The target is a DJ-1/PfpI domain-containing protein from Candidatus Nanopusillus sp.

Target sequence: MILLFCGQIKFMNLILIPRRGFFDEDLLNLAEIINQRFFIATKNREIAIGKYGTRVIPDFSIYEILKSTINAFDNLFIIADEGWKDLYDTDTKTLIARFSVYPRKIFAISLAPILLAKSGFLSGKIATYNNKDFPEYEKLFMKYGVRLVDFPVFKHENIITCKGRETLPLIKKYL

Starting binder sequence: MPRRSAYRARVRVDGGPIQTFLVTDAIVRSLSPAALLRLLASPDRRAEVRVEEARPLPDGAFLRGRNDRGERLEVWLRRIR

Here is the predicted structure of the unmutated complex.
Amino acid sequence: MILLFCGQIKFMNLILIPRRGFFDEDLLNLAEIINQRFFIATKNREIAIGKYGTRVIPDFSIYEILKSTINAFDNLFIIADEGWKDLYDTDTKTLIARFSVYPRKIFAISLAPILLAKSGFLSGKIATYNNKDFPEYEKLFMKYGVRLVDFPVFKHENIITCKGRETLPLIKKYL
Amino acid sequence: MPRRSAYRARVRVDGGPIQTFLVTDAIVRSLSPAALLRLLASPDRRAEVRVEEARPLPDGAFLRGRNDRGERLEVWLRRIR
Repeated sequence: MILLFCGQIKFMNLILIPRRGFFDEDLLNLAEIINQRFFIATKNREIAIGKYGTRVIPDFSIYEILKSTINAFDNLFIIADEGWKDLYDTDTKTLIARFSVYPRKIFAISLAPILLAKSGFLSGKIATYNNKDFPEYEKLFMKYGVRLVDFPVFKHENIITCKGRETLPLIKKYL
Repeated sequence: MPRRSAYRARVRVDGGPIQTFLVTDAIVRSLSPAALLRLLASPDRRAEVRVEEARPLPDGAFLRGRNDRGERLEVWLRRIR
């Protein structure tokens, strides 16, 4: 009994970011919050550049992850502001789908929840997002059938959504 | 034992402006000093890079070298946290 639960402690974390249009400090703060090993992916293994100029060297492209042994990762973190649009495609949806199956978890930070919503992973589910910086997205979430709440972090099954910014540390209880 | 997450790399080419990169521990540990200098600092990533100095620092490393275009490459790695 105990060995089964101990054997499910996750060890591998994947962070997905767009090449542009993400908040640098969300990524930097996430890197401090994750006490375990993580890797960074961009769609095509591009060097990413945050809104305040931080350059990020990715470890993988999405394609490389999809071709490899995908079971190596336990958690997917998606960080995006306006750049979520650049991530929206078939390969990204395939990646999200593979992490949507228990016991894996998806953390979507800031405006990344809209990527999940548009991709069909939040229909009929409760979620939050960075409504302070992006209030204009509220109608789009409703169009995709998302029940928005104004909590800083919300867990619906294995999908955790977070407003980001100063609220980001609140995800630690789900790690 | 140092924490194994990521590094902030400060990069300078020919004494120009410093650029800052975030790079994971996996990348840093998987590459030789020459490959790191090429990846982080060389404007043309296909250029051959010769390492001139690789010096450990308390929470990182300093790397210096030149590419085959004669550009001076400098990288200061500092562990985040």

All structures and changes in binding described here come from prediction, not from measurement.

Trial 1 makes L22Y in the binder's second strand. This leucine rests against target L27 and V56, while its backbone hydrogen-bonds to target R55 and I57. Computed binding falls sharply, and the starting design remains the baseline. The variant has no reliable docked structure, but a bulky, rigid tyrosine ring probably cannot fit where the two backbones run so close.

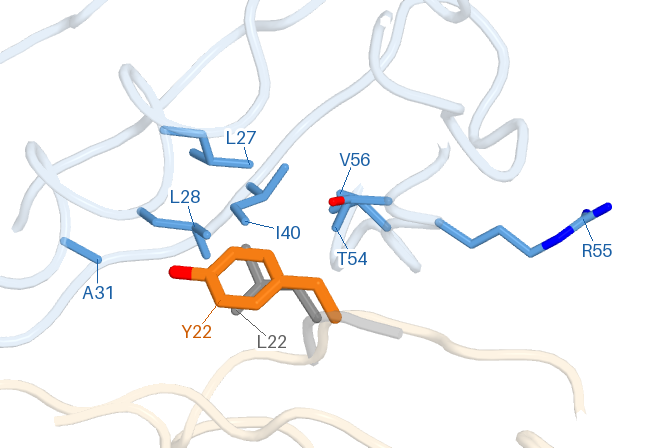
L22Y near target L27, R55 and V56, with the old side chain gray, the new one orange and target residues blue. Throughout, dashed lines are the polar contacts of just the one model drawn; the description keeps to bonds found in a majority of the models.

Trial 2 combines T20E + R81N. Binder T20 forms a backbone hydrogen bond with target R55, and the terminal R81 only grazes target E32. The design ranks about level with the baseline, and neither substitution is kept. N81 stays just as peripheral, and E20 makes only slight contact with R55, with no salt bridge despite their opposite charges.

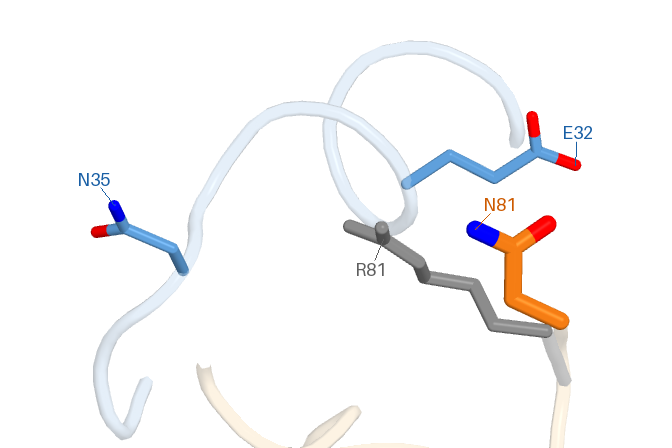
R81N beside target E32 and N35.

Trial 3 tests A26K + L39F, one in each binder helix. A26 lies against target F39, and L39 against target I57. The pair ranks far worse and is discarded. No dependable complex is predicted. Both substitutions add bulk at hydrophobic contacts, so crowding is plausible, but either could be responsible.

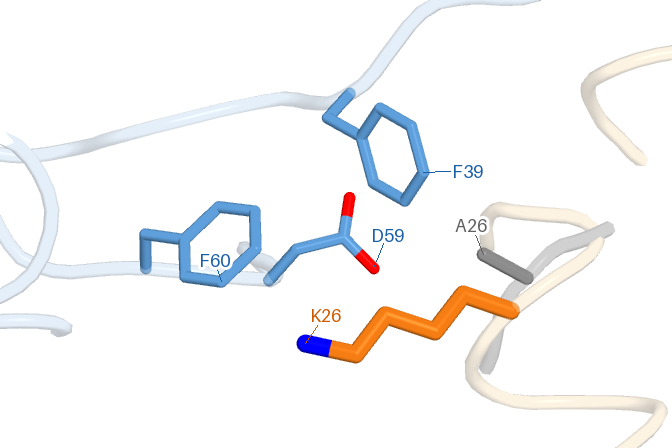
A26K with target F39, D59 and F60.

In trial 4, T24P replaces a second-strand threonine that nestles against target F38, I40 and D59 and hydrogen-bonds to D59. Computed binding goes down, so the threonine stays. Proline touches target I57 and D59 but loses the hydrogen bond and the other contacts, and binder A26 and I27 slip away from target F39 and D59. Gains at binder S5, T20 and L22 do not appear to compensate. Threonine probably suits this mixed surface because it offers both a methyl group and a hydroxyl.

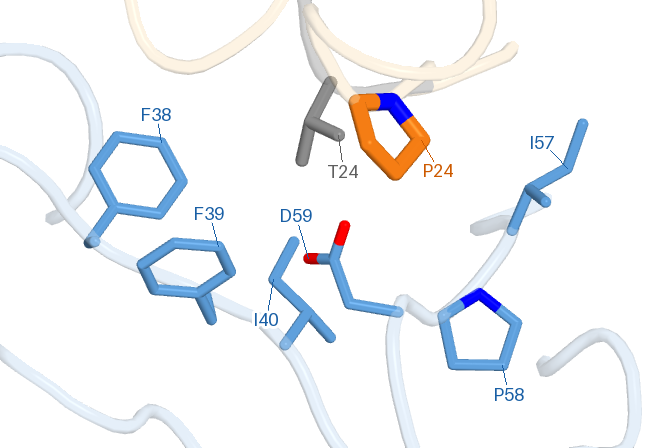
T24P among target F38, I40, I57 and D59.

Trial 5 introduces F21H + T24R. Binder F21 lies across target R55 and I57, and T24 supplies the hydrogen bond to target D59. The result ranks far below the baseline and is dropped. With no trustworthy placement of the binder, the cause is uncertain. Arginine may be too long for the threonine's site, or histidine too polar to replace phenylalanine.

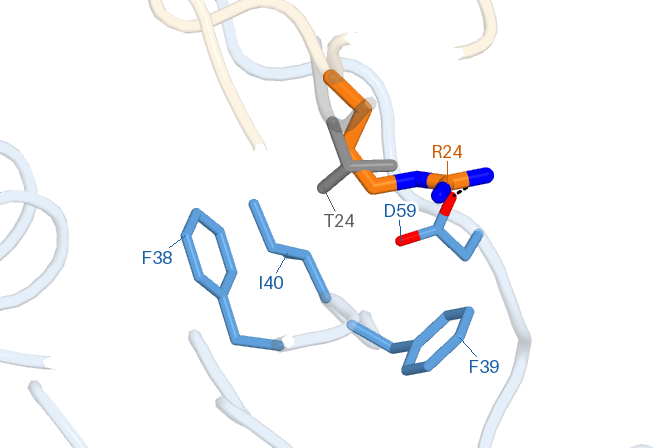
T24R with target F38, F39, I40 and D59.

Trial 6 pairs A6N + Q19E. A6, in the binder's first strand, sits against target F38, while Q19, in the second, just brushes target R55. Computed binding drops steeply, and the baseline stands. The complex is too uncertain to yield contacts. A larger, polar asparagine may fit poorly against the aromatic ring, although its effect cannot be separated from that of Q19E.

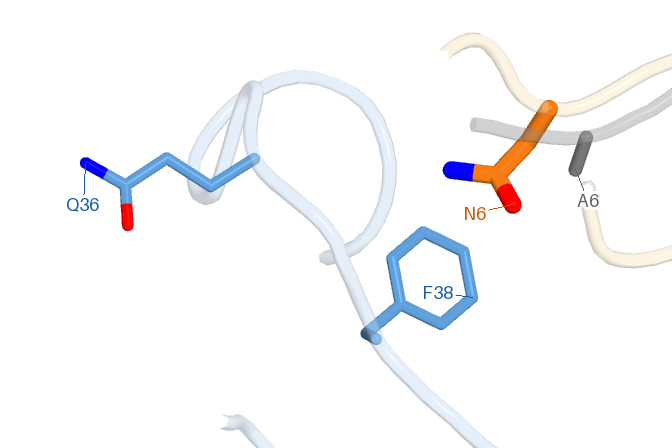
A6N next to target Q36 and F38.

Trial 7 makes L22M + R45K, changing the leucine that meets target L27 and V56 and a loop arginine that skims target I47. The ranking is essentially unchanged, and the pair is not adopted. M22 keeps the backbone hydrogen bonds and also reaches target F38 and I40, while K45 has no lasting contact. Flexible methionine seems to fit where tyrosine does not, yet touching more of the target brings no evident advantage.

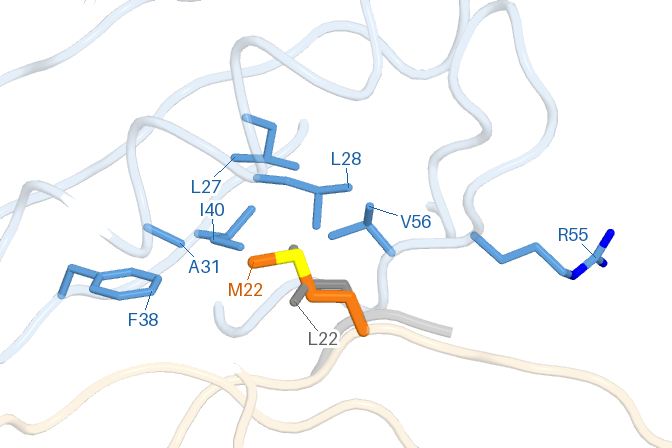
L22M among target L27, F38, I40 and V56.

Trial 8 brings R4T + Q19T. Binder R4 sits in a loop close to target R37, which is also positively charged, and Q19 has only its glancing contact with target R55. Computed binding goes up, and this design becomes the baseline. T4 makes no persistent contact, while T19 settles against R55. Relief of charge repulsion could explain the gain, as could a strand-favoring threonine at position 19, and the trial does not distinguish them.

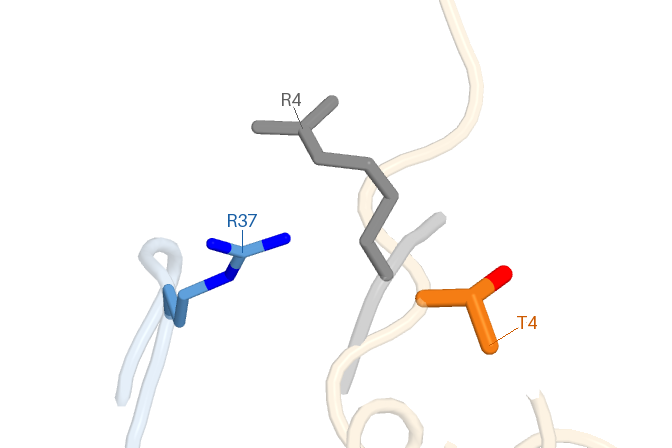
R4T near target R37.

Trial 9 tests R81K at the binder's terminus, where arginine is marginally in contact with target E32. Computed binding holds about steady, and the baseline is retained. Lysine makes the same faint contact, and binder V23 loses its contact with target I57. Together with the earlier asparagine, this suggests that the side chain at position 81 matters little.

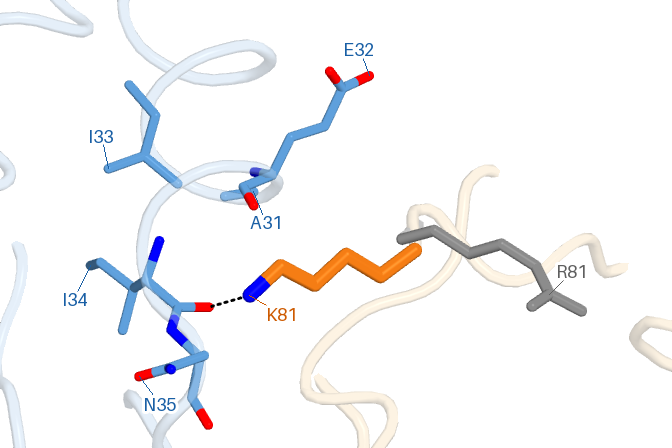
R81K alongside target A31, E32 and N35.

Trial 10 combines S5Y + T24H. In the baseline, the binder's loop residue S5 hydrogen-bonds to the backbone of target Q36 and leans on target F38, and T24 still bonds to target D59. This variant ranks far worse and is set aside. It yields no credible binding arrangement. Both new side chains are rings replacing small hydroxyl-bearing residues, so either might disrupt a close fit.

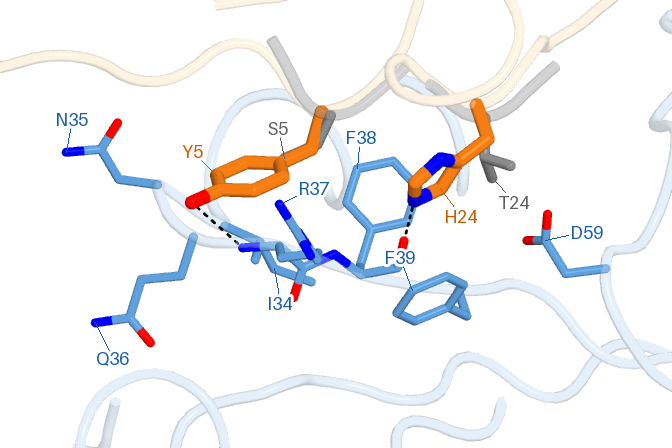
T24H + S5Y with target Q36, R37, F38, F39 and D59.

Trial 11 uses S5Y + L39E, replacing the same serine and a helix leucine that now only lightly touches target I57. Computed binding goes down, and neither substitution is carried forward. Y5 spreads over target N35, Q36, R37 and F38 but loses the hydrogen bond, E39 has no stable contact, and binder R3 comes near the like-charged target R37. Any of these could contribute. Because a complex is still predicted with Y5, T24H is the likelier cause of the larger loss in trial 10.

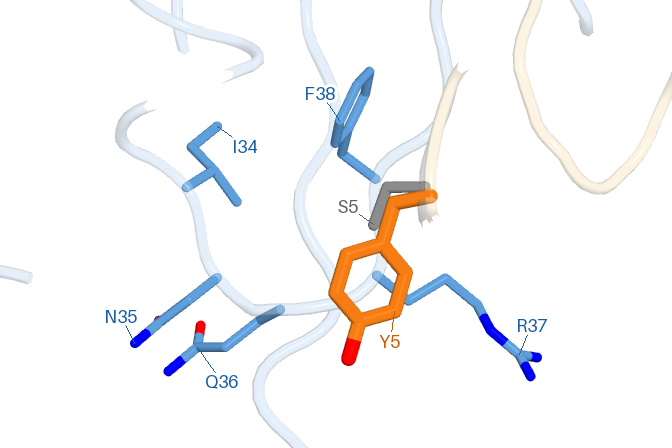
S5Y beside target N35, Q36, R37 and F38.

In trial 12, S5M alone replaces the serine that contacts target Q36 and F38. The design ranks neither better nor worse, so serine remains. Methionine lies along target Q36, R37 and F38 without the hydrogen bond. That bond therefore looks dispensable, perhaps because broader surface contact makes up for it.

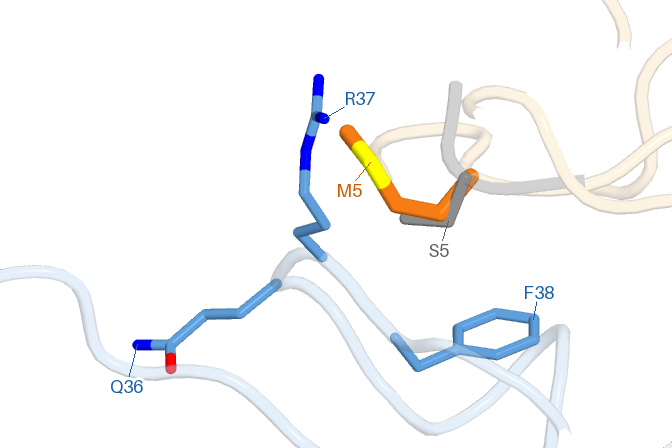
S5M with target Q36, R37 and F38.

Trial 13 makes S5P + T19Q, again removing the serine's bond to target Q36 and also replacing the threonine that rests on target R55. It ranks worse, leaving the baseline as it is. P5 touches the same residues as methionine did, and Q19 retreats to a slight contact with R55. Binder T4 gains contact with target A31, but T20 loses its backbone bond to R55, and I80 leaves target A31 and E32. The loosened strand pairing fits a useful role for T19, though proline's rigidity could also shift the binder.

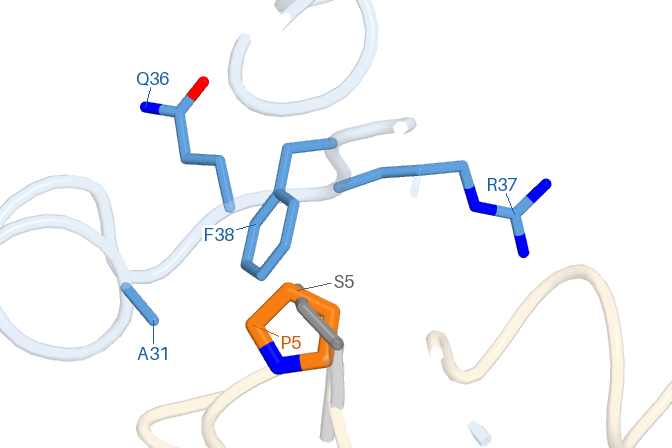
S5P near target A31, Q36, R37 and F38.

Trial 14 tests L22V. In the baseline, this leucine contacts target L27, I40 and V56 and hydrogen-bonds through its backbone to target R55 and I57. The variant ranks better and becomes the new baseline. Valine keeps the backbone bonds and the V56 contact but no longer reaches L27 or I40. Its small, β-branched side chain favors strand geometry and may let the backbones pair more comfortably. That would fit the neutral result with methionine and the large loss with tyrosine.

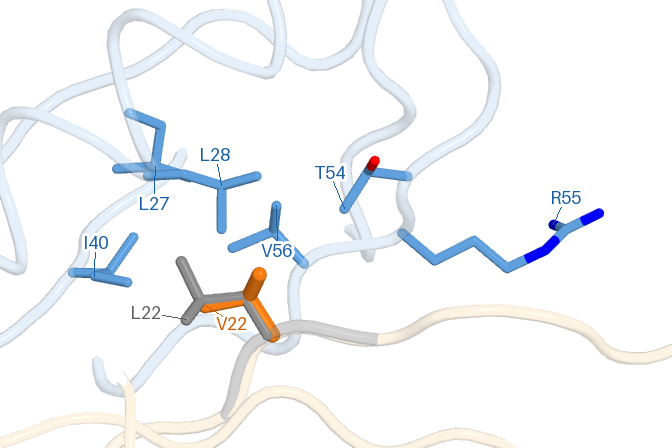
L22V with target L27, I40, R55 and V56.

Trial 15 combines V23I + P43D. Binder V23, in the second strand, sits against target I57, while the loop residue P43 has no regular contact with the target. Computed binding rises, and both substitutions are kept. I23 still meets I57, and D43 remains away from the interface. Isoleucine may cover I57 more fully, or aspartate may help the binder's own loop, but the contacts do not settle the reason.

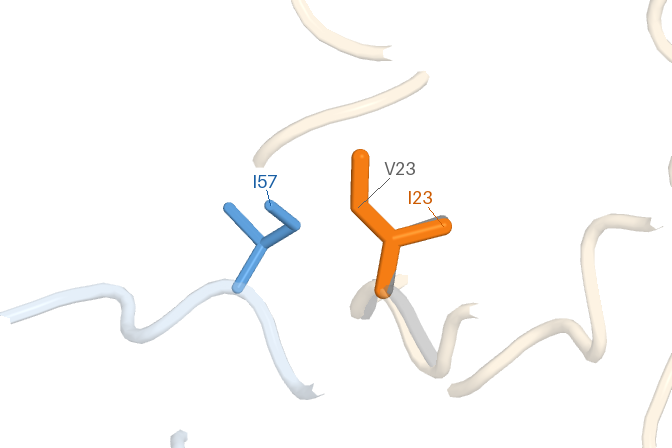
V23I beside target I57.

The best design overall carries R4T + Q19T + L22V + V23I + P43D. It ranks far better than the starting design, and its interface is predicted with confidence.

Final binder sequence: MPRTSAYRARVRVDGGPITTFVITDAIVRSLSPAALLRLLASDDRRAEVRVEEARPLPDGAFLRGRNDRGERLEVWLRRIR

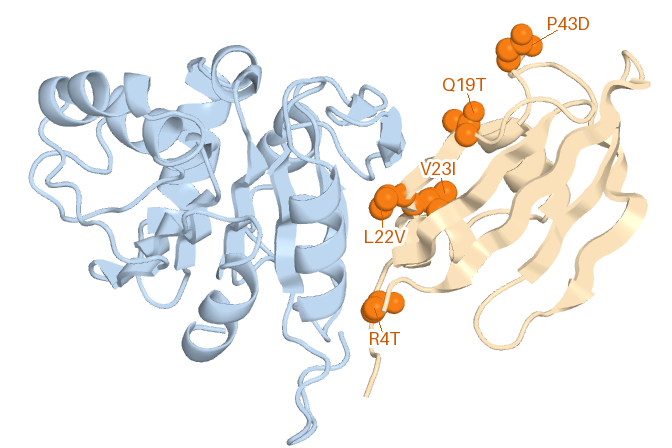
The whole final complex, with the target pale blue, the binder pale orange and side chains that differ from the start as orange spheres.

Against this target, the predictions favor a binder strand that pairs with the target's strand at R55 to I57, through the backbones of binder positions 20 and 22. Position 22 does best with a compact, β-branched valine. Around it, the best design places threonine at 19 against target R55, phenylalanine at 21 across R55 and I57, and isoleucine at 23 against I57, which binder I27 and L40 also cover.

The predictions also favor threonine at binder position 24, where it meets target F38 and I40 and hydrogen-bonds to D59. Alanine is retained at 6 and 26, facing target F38 and F39, although the evidence against larger residues there comes only from paired substitutions. Position 5 accepts serine or methionine, and binder I80 adds contact with target L28, A31 and E32, while position 81 appears indifferent.

The clearest things to avoid are tyrosine at 22 and proline at 24. Bulky side chains at 24 and positive charge near target R37 are also suspect. Throughout, computed binding appears to depend more on a good fit along the paired strands than on how much of the target a side chain can reach.